Designing a small helical binder for EspC

How does a small protein grip a surface made largely of short, greasy side chains? That is the problem posed by EspC, an excreted virulence factor of the type VII (ESX) secretion system in Rhodococcus. The site is mostly helical, with alanines and valines set among larger hydrophobic residues and a few charges. A binder has to cover that nonpolar surface while also accommodating the polar groups around it.

The target, which may be one domain of the protein: MADTIRADIDELLSLSKDFQGIAGRIGRIDTRSISVGAAEGFPGGAAVVEALAAVESASQRAVSLLADRAWSTSDTIDRVAADYENTDEYFAAGLAQAVPE

The starting design, an 83-residue minibinder: MDEIKKEILEEVLEFLAIILKELYDEYVKDEDEDIQEAAESGFKSSMRKFISKVAESLDIEVDYEEFDKALDDIIESFKKENQ

Folding the sequences together gives this model.
């Protein structure tokens, strides 16, 4: 029981670090050049230029939103792990003395 | 790790499909055929570059042939909805 809880906490902390790493990598993606040259060789009317600029802008927002979700997931996992650790410490303390309410 | 990266890639693709539909409807669906073809080609080129940046950043392998086919299917679905 206690060993299983510690293993679960360790897995949560490892998962949190994975999300932090992913969030940092996603957040550094620069999409400002993904539409450069995309319409070369085709009619480059204003509509196409505007559409591709919108794609580029929307892609950067997508990167930011996904990075934010990954950070939020990591933060949530950290809080769950902390709750387990605090519960485990509280339980151990309760075994040594009566638990106040 | 590989499961987390795959899940994130799927979320990216779903988000892009929604955004591309909105942009297609706003800028492309009412234009002449040659302008539509240019915008579609541009969307594909931009999205190919975008997914390449994501793959490099996350250190994942992407089957670009399958990605290109999926992107083609998504764009074709926009045309059917607007007919």
């Amino acid at each position: 029981m206690a060993d299983t809880i510690r293993a679960d906490i360790d897995e949560l902390l490892s998962l949190s670090k994975d999300f932090q790493g992913i969030a940092g990598r996603i957040g550094r993606i620069d999409t400002r050049s993904i539409s450069v040259g995309a319409a070369e060789g085709f009619p480059g009317g204003a509509a196409v230029v505007e559409a591709l600029a919108a794609v580029e802008s929307a892609s950067q927002r997508a990167v930011s939103l996904l990075a934010d979700r990954a950070w939020s997931t990591s933060d949530t996992i950290d809080r769950v792990a902390a709750d387990y650790e605090n519960t485990d410490e509280y339980f151990a303390a309760g075994l040594a003395q009566a638990v106040p309410e | 790790m590989d499961e987390i990266k795959k899940e994130i890639l799927e979320e990216v693709l779903e988000f892009l499909a929604i955004i591309l539909k909105e942009l297609y409807d706003e800028y492309v669906k009412d234009e002449d055929e040659d302008i539509q073809e240019a915008a579609e080609s541009g969307f594909k080129s931009s999205m190919r570059k975008f997914i390449s940046k994501v793959a490099e950043s996350l250190d994942i392998e992407v089957d670009y042939e399958e990605f290109d086919k999926a992107l083609d299917d998504i764009i074709e679905s926009f045309k059917k909805e607007n007919q």

Structures and outcomes here are computed rather than measured, so every verdict on binding is a prediction from a modelled interface.

The binder meets the target mainly through its first two helices. Each variant is made from, and compared with, the best design so far, which we call the working design. Mutations are always in the binder, and target residues are marked as such.

What does L16→F/Y27→P/A39→M/F43→Y do? Prediction: computed binding goes down sharply. The model cannot settle on a reliable complex, so there are no new contacts to read. Beforehand, Y27 lies against target E50, A51 and A54, and F43 against target A51, L52 and V55. Proline may disrupt the first helix and tyrosine brings a hydroxyl to a greasy patch, but neither can be singled out.

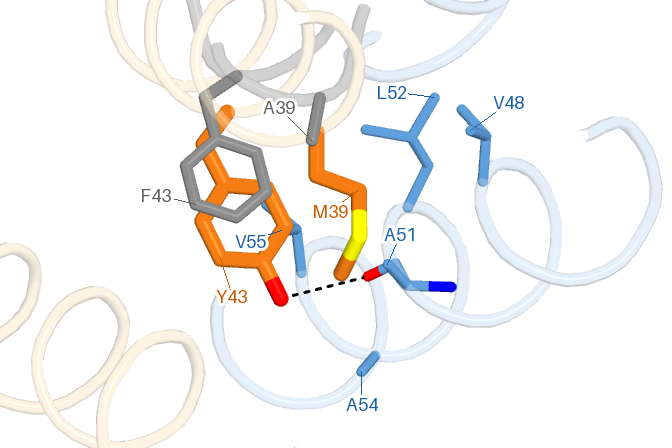
F43→Y and A39→M near target V48, A51, L52 and V55, with old side chains in gray, new ones in orange and target residues in blue. Only one of the repeated predictions is pictured each time, with dashes for its possible hydrogen bonds; the text counts only contacts that most of the models share.

How does F15→M/I35→T fare? Prediction: the modelled interaction gets stronger, and this becomes the working design. In the first helix, M15 keeps the phenylalanine's contacts with target A62 and L65 and adds L66, perhaps because a flexible chain fits between leucines better than a rigid ring. In the second, T35 only grazes target A47 and V48, much as isoleucine grazed V48. Either mutation could be responsible.

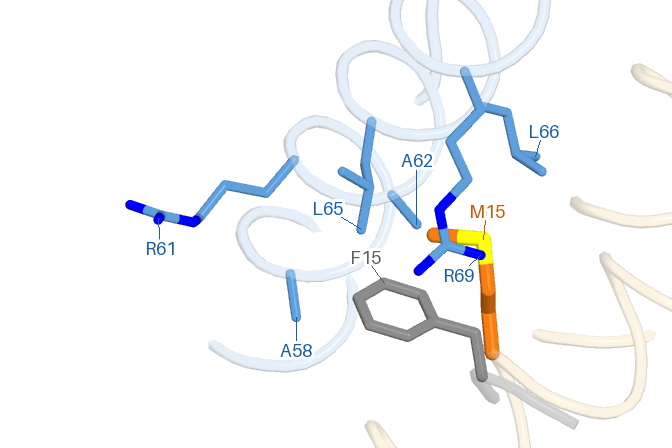
F15→M beside target A62, L65 and L66.

What about V12→A/S46→Q? Prediction: the effect is negative. A12 still reaches target L66. Q46 gives up the serine's hydrogen bonds to target S35 and the backbone of I34, bonding instead to the L52 backbone and touching a wider patch. Meanwhile, the binder's I4 and I8 both lose target I22. The longer side chain may gain its contacts at the expense of fit elsewhere.

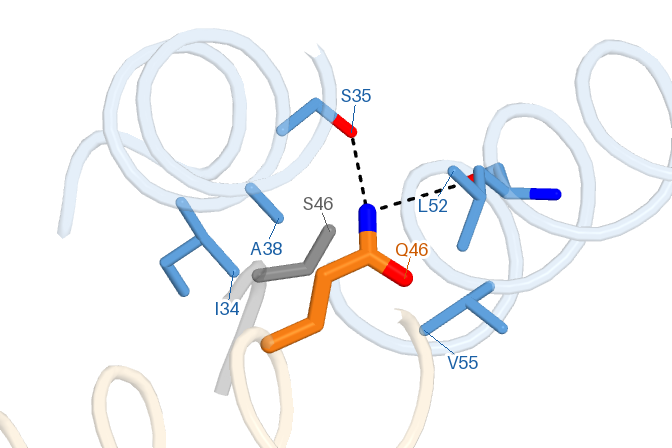
S46→Q among target I34, S35, A38, L52 and V55.

What happens with M1→S/V12→A/L23→A/S57→A? Prediction: the modelled interface improves, and all four mutations carry forward. S1 leaves target D18, A12 keeps L66, and A23 merely brushes the A54 and V55 that leucine pressed against. A57 retains a backbone hydrogen bond to target R25 and trades I29 for packing against R25 and I26.

The start of the first helix also changes partners, with K5 and I8 gaining target F19 and I4 gaining T73. Smaller side chains may let the helices settle differently, and alanine itself favors helix formation. V12→A has now appeared in both a loss and a gain, so its own effect is unclear.

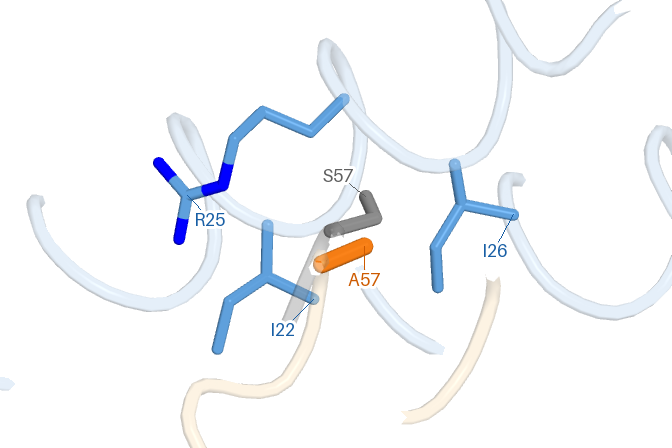
S57→A near target I22, R25 and I26, with the old binder laid onto the new pose.

How does the first helix take I4→V/L20→N? Prediction: the variant is far less likely to bind, by the model. No dependable pose emerges. I4 was touching target F19 and T73, and L20 was resting on target V55. Valine shortens one contact while asparagine puts a polar amide into the other, and either could undermine the hydrophobic face.

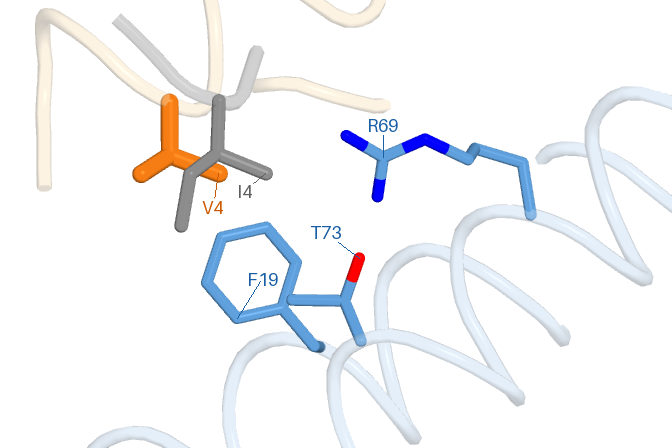
I4→V beside target F19, R69 and T73.

What comes of F43→L/V54→I in the second helix? Prediction: computed binding holds about level, and the working design stays. L43 keeps target V55 but loses A51 and L52. I54 makes firmer contact with target I29 and L66, which valine only skimmed. A loss and a gain may cancel, or both may matter little.

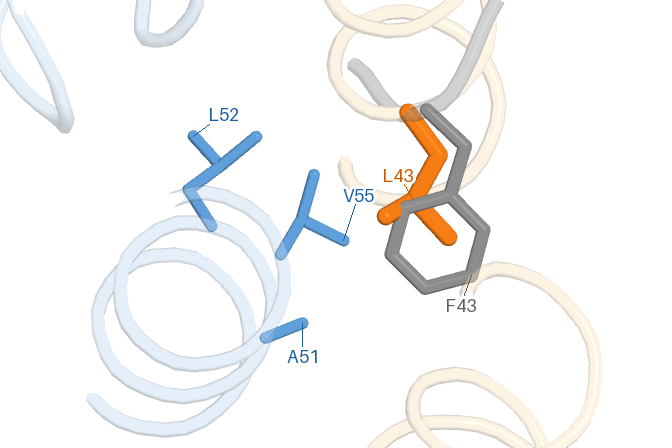
F43→L facing target A51, L52 and V55.

And E31→G/F43→Y/V54→L/A57→E? Prediction: the modelled interaction gets weaker. G31 loses the loop's contact with target A47, while Y43 keeps all three of the phenylalanine's partners. L54 and E57 both lean on target I29, but position 57 loses its packing on R25 and I26 and its backbone hydrogen bond. The first helix also loses some contacts with target F19, so there are several plausible causes.

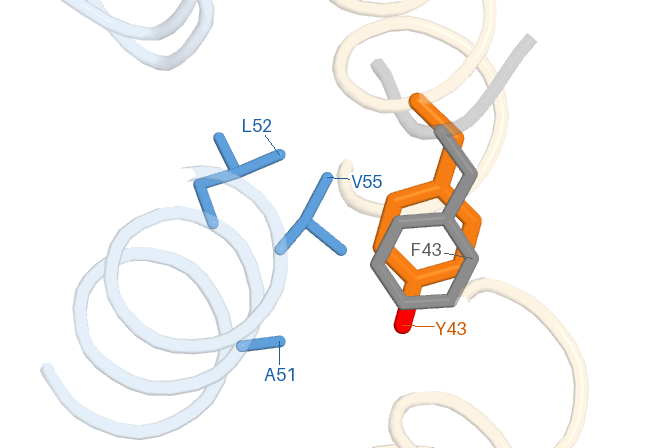
F43→Y against target A51, L52 and V55.

Does M15→L/L58→V make a difference? Prediction: the modelled interface is about as good as before, and neither mutation is kept. L15 touches the same target A62, L65 and L66 as methionine, suggesting that either aliphatic chain suits this patch. At the end of the second helix, the shorter V58 loosens the contact with target I22 at no evident cost.

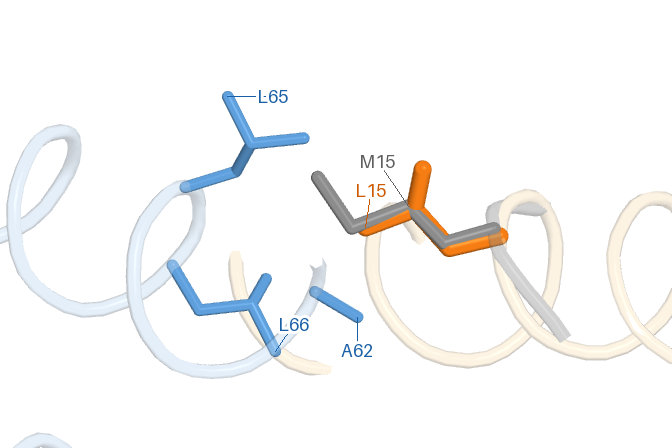
M15→L beside target A62, L65 and L66.

What is the result of A23→F/T35→I? Prediction: the modelled interface deteriorates badly. Where alanine hardly touched, F23 presses on target A38, F42, A51 and V55, and I35 shifts to graze target G41. But I19 loses target V55, E31 loses A47 and F43 loses A51. The new ring may be crowding out its neighbors, although the return to isoleucine could contribute too.

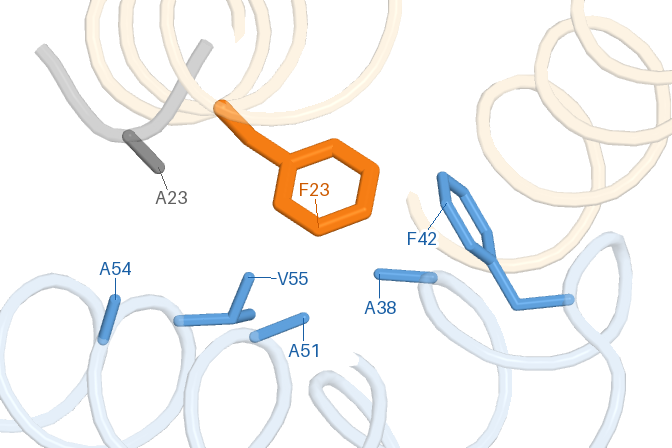
A23→F among target A38, F42, A51, A54 and V55.

Where does I19→F/F43→V leave the design? Prediction: computed binding goes down. In the first helix, the binder's F19 keeps target A58 but loses V55, while V43 holds only V55. Leucine at 43 shed the same contacts in a neutral variant, so that loss alone is an incomplete explanation. The ring at 19 may fit poorly, or valine may be too short.

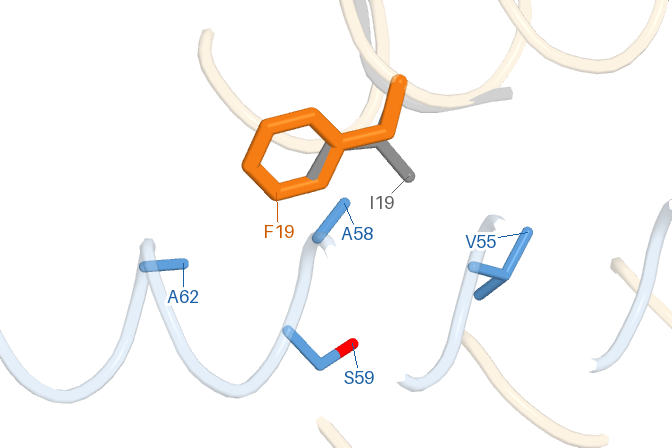
I19→F near target V55, A58, S59 and A62.

How about I19→L/T35→I/A38→V/A57→T? Prediction: the effect is strongly negative. L19 trades target V55 for R61, and I35 just brushes V48. V38 sits more firmly on target F42 and V48, and T57 adds I29 to the alanine's contacts. Yet I4, K5 and I8 each lose a partner, suggesting that local gains come with a poorer seat for the first helix.

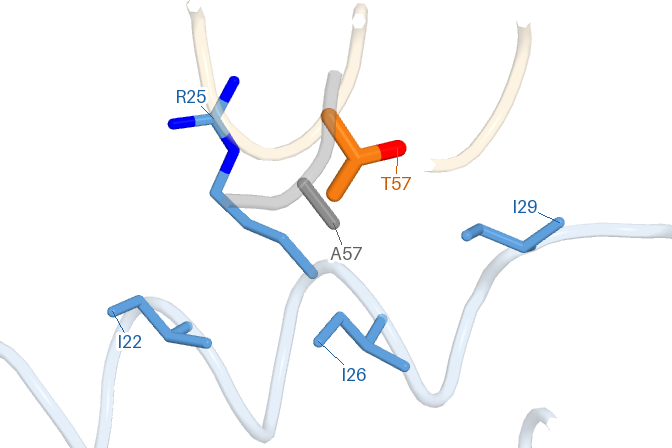
A57→T beside target I22, R25, I26 and I29.

What does S46→H/V54→I bring? Prediction: the modelled interaction is essentially unchanged, so the working design stands. H46 replaces the serine's hydrogen bond to the target I34 backbone with one to S59, and lies against I34, V55 and E56. I54 rests on target I29. The serine's bond therefore seems replaceable, at least in this combination.

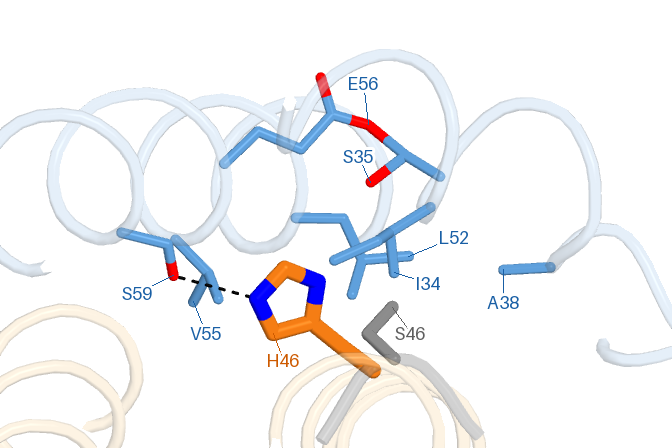
S46→H near target I34, V55, E56 and S59.

What if the second helix carries F50→N/K53→Q? Prediction: binding becomes less likely, by the model. F50 spans target I34, S59 and V63, whereas N50 offers only a hydrogen bond to S59. Q53 keeps target I29 but loses I34, which the lysine's long carbon chain reached. One polar bond is probably poor compensation for that much nonpolar contact.

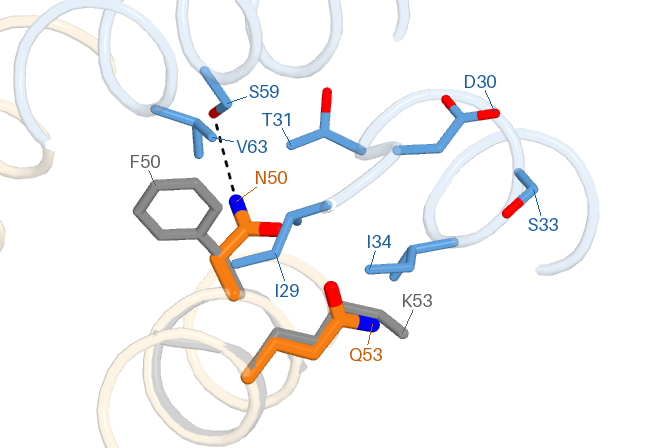
F50→N and K53→Q with target I29, I34, S59 and V63.

How does K53→R/V54→F/E56→Y/D59→E perform? Prediction: computed binding stays about the same, and nothing carries forward. R53 exchanges packing for hydrogen bonds to target S33 and the D30 backbone. F54 meets target I29 and L66, Y56 finds no lasting partner, and E59, in a loop, forms a salt bridge with target R25. These gains may be offset by the first helix losing contacts with target F19 and T73.

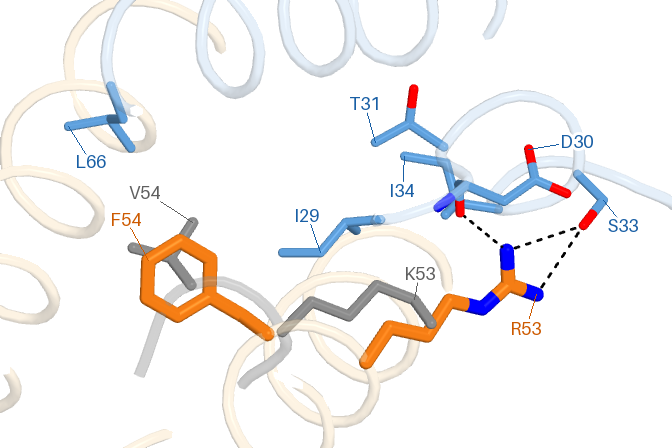
K53→R and V54→F near target I29, D30, S33 and L66.

What follows from S1→P/I8→M? Prediction: the modelled interface deteriorates. At the binder's tip, proline brushes target L15 and F19 just as serine does. The clearer change is at position 8, where isoleucine touches target F19, R69 and A70 but methionine keeps only A70. E11 also loses target L66. A compact, branched side chain may fill this space better.

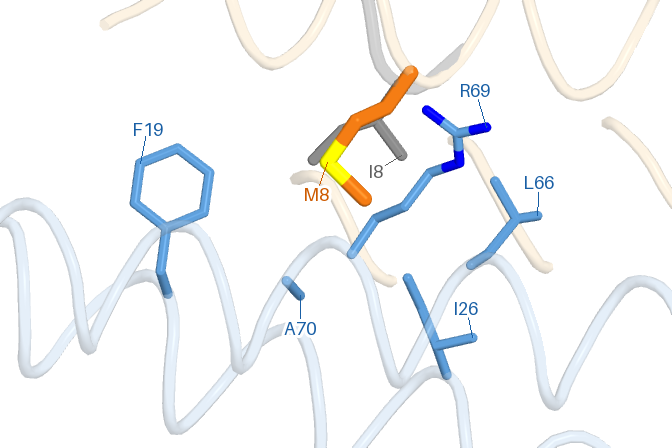
I8→M among target F19, L66, R69 and A70.

And I19→L/A39→G? Prediction: the modelled interaction gets much weaker. L19 again swaps target V55 for R61, and I4, K5 and I8 again lose contacts. The repeat suggests that the shape of isoleucine matters here. However, G39, which only skims target G41 and F42, could also destabilize the second helix, as glycine often does.

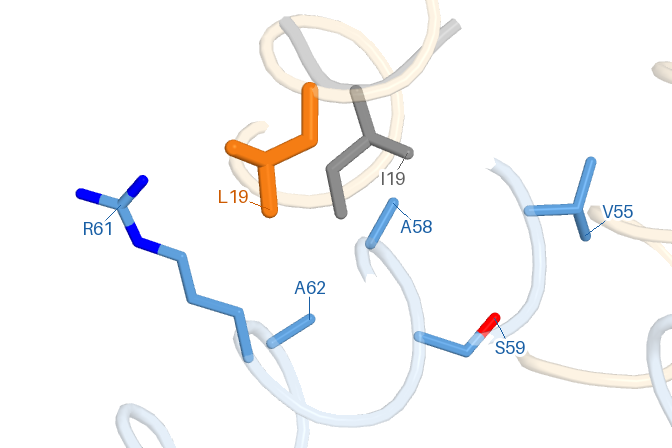
I19→L near target V55, A58 and R61.

What effect does E31→V/K53→T have? Prediction: computed binding falls steeply. V31 loosens the loop's hold on target A47. T53 keeps target I29 but loses I34, and F50 loses target V63. Threonine is short and less comfortable in a helix than lysine, but these modest contact changes do not fully explain so large a drop.

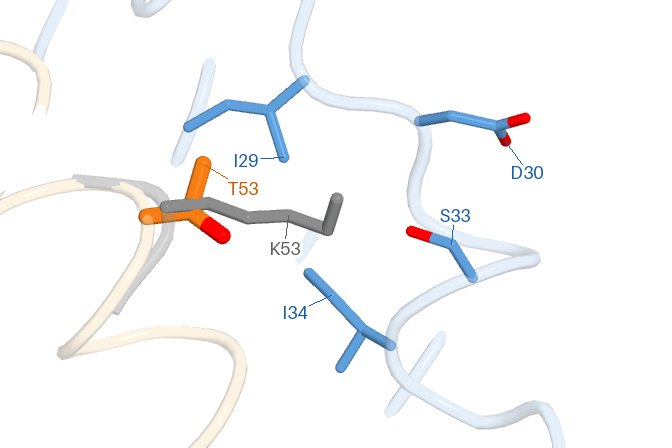
K53→T beside target I29, D30, S33 and I34.

How does I4→L/D25→E turn out? Prediction: the effect is positive, and the pair joins the working design. L4 keeps target F19 and loses T73, while position 25 has no steady partner before or after. The contacts do not account for the gain. Leucine and glutamate both favor helices more than the residues they replace, so a steadier first helix is one possible reason.

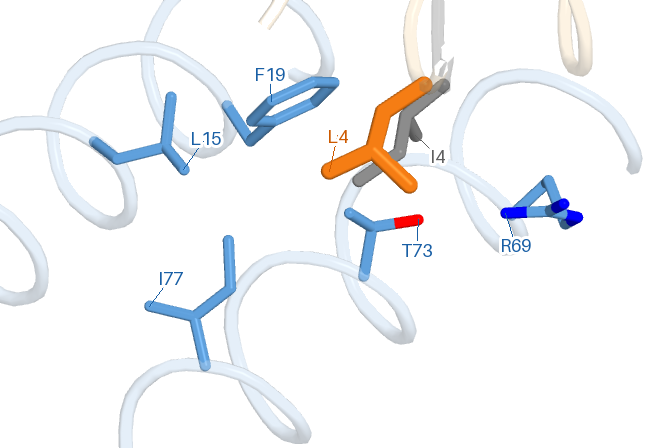
I4→L near target L15, F19 and T73.

What about Y27→L/S46→D? Prediction: computed binding goes down, and both mutations are dropped. L27 keeps target E50 and A51 but misses A54, which the broader tyrosine covers. D46 still touches target I34, but its hydrogen bond goes to S35 instead of the I34 backbone. Reduced coverage or a charge placed beside nonpolar residues could explain the decline.

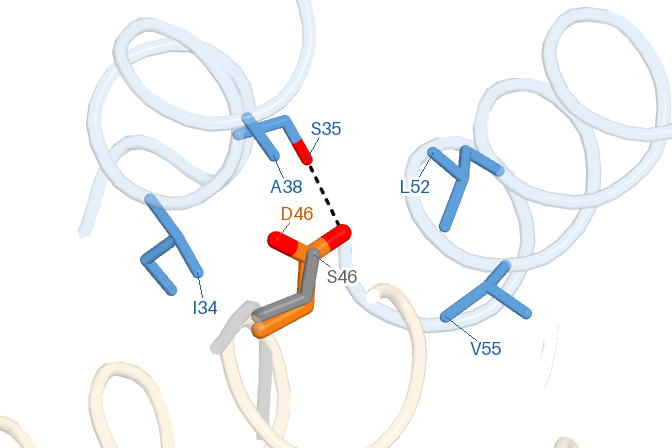
S46→D near target I34, S35, L52 and V55.

The best design overall carries M1→S/I4→L/V12→A/F15→M/L23→A/D25→E/I35→T/S57→A. Its modelled interface is confident, and its predicted binding is far better than that of the starting design.

Its sequence: SDELKKEILEEALEMLAIILKEAYEEYVKDEDEDTQEAAESGFKSSMRKFISKVAEALDIEVDYEEFDKALDDIIESFKKENQ

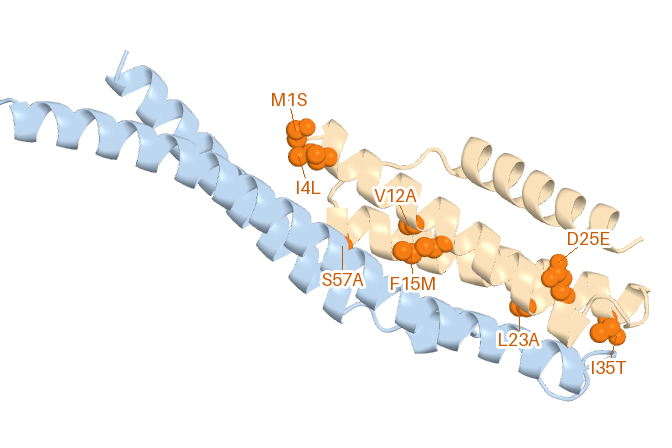
The final complex, with the target in pale blue, the binder in pale orange and side chains that differ from the start as orange spheres.

So what does this target want? The predictions favor a long hydrophobic face with carefully sized side chains. On the binder's first helix, that means L4 and I8 against target F19, methionine or leucine at 15 against target A62, L65 and L66, and I19 and L20 against target V55. Y27 covers target E50, A51 and A54, while E7 and E11 form salt bridges with target R69.

On the second helix, the predictions favor F43 over target A51, L52 and V55, though leucine appears tolerable, and F50 across target I34, S59, V63 and L66. Serine or histidine supplies a hydrogen bond at 46, and a long lysine or arginine suits 53. The best design keeps small alanines at 12, 23 and 57, with threonine at 35.

The model disfavors variants with polar replacements at 20 or 50, a bulky ring at 23, leucine or phenylalanine at 19, shorter residues at 53, or proline or glycine within the helices. Every mutation was tested alongside others, so these are leads rather than isolated effects. Across them, extra contacts at one position often come with losses elsewhere, and the predictions favor side chains that let both helices sit against the target together.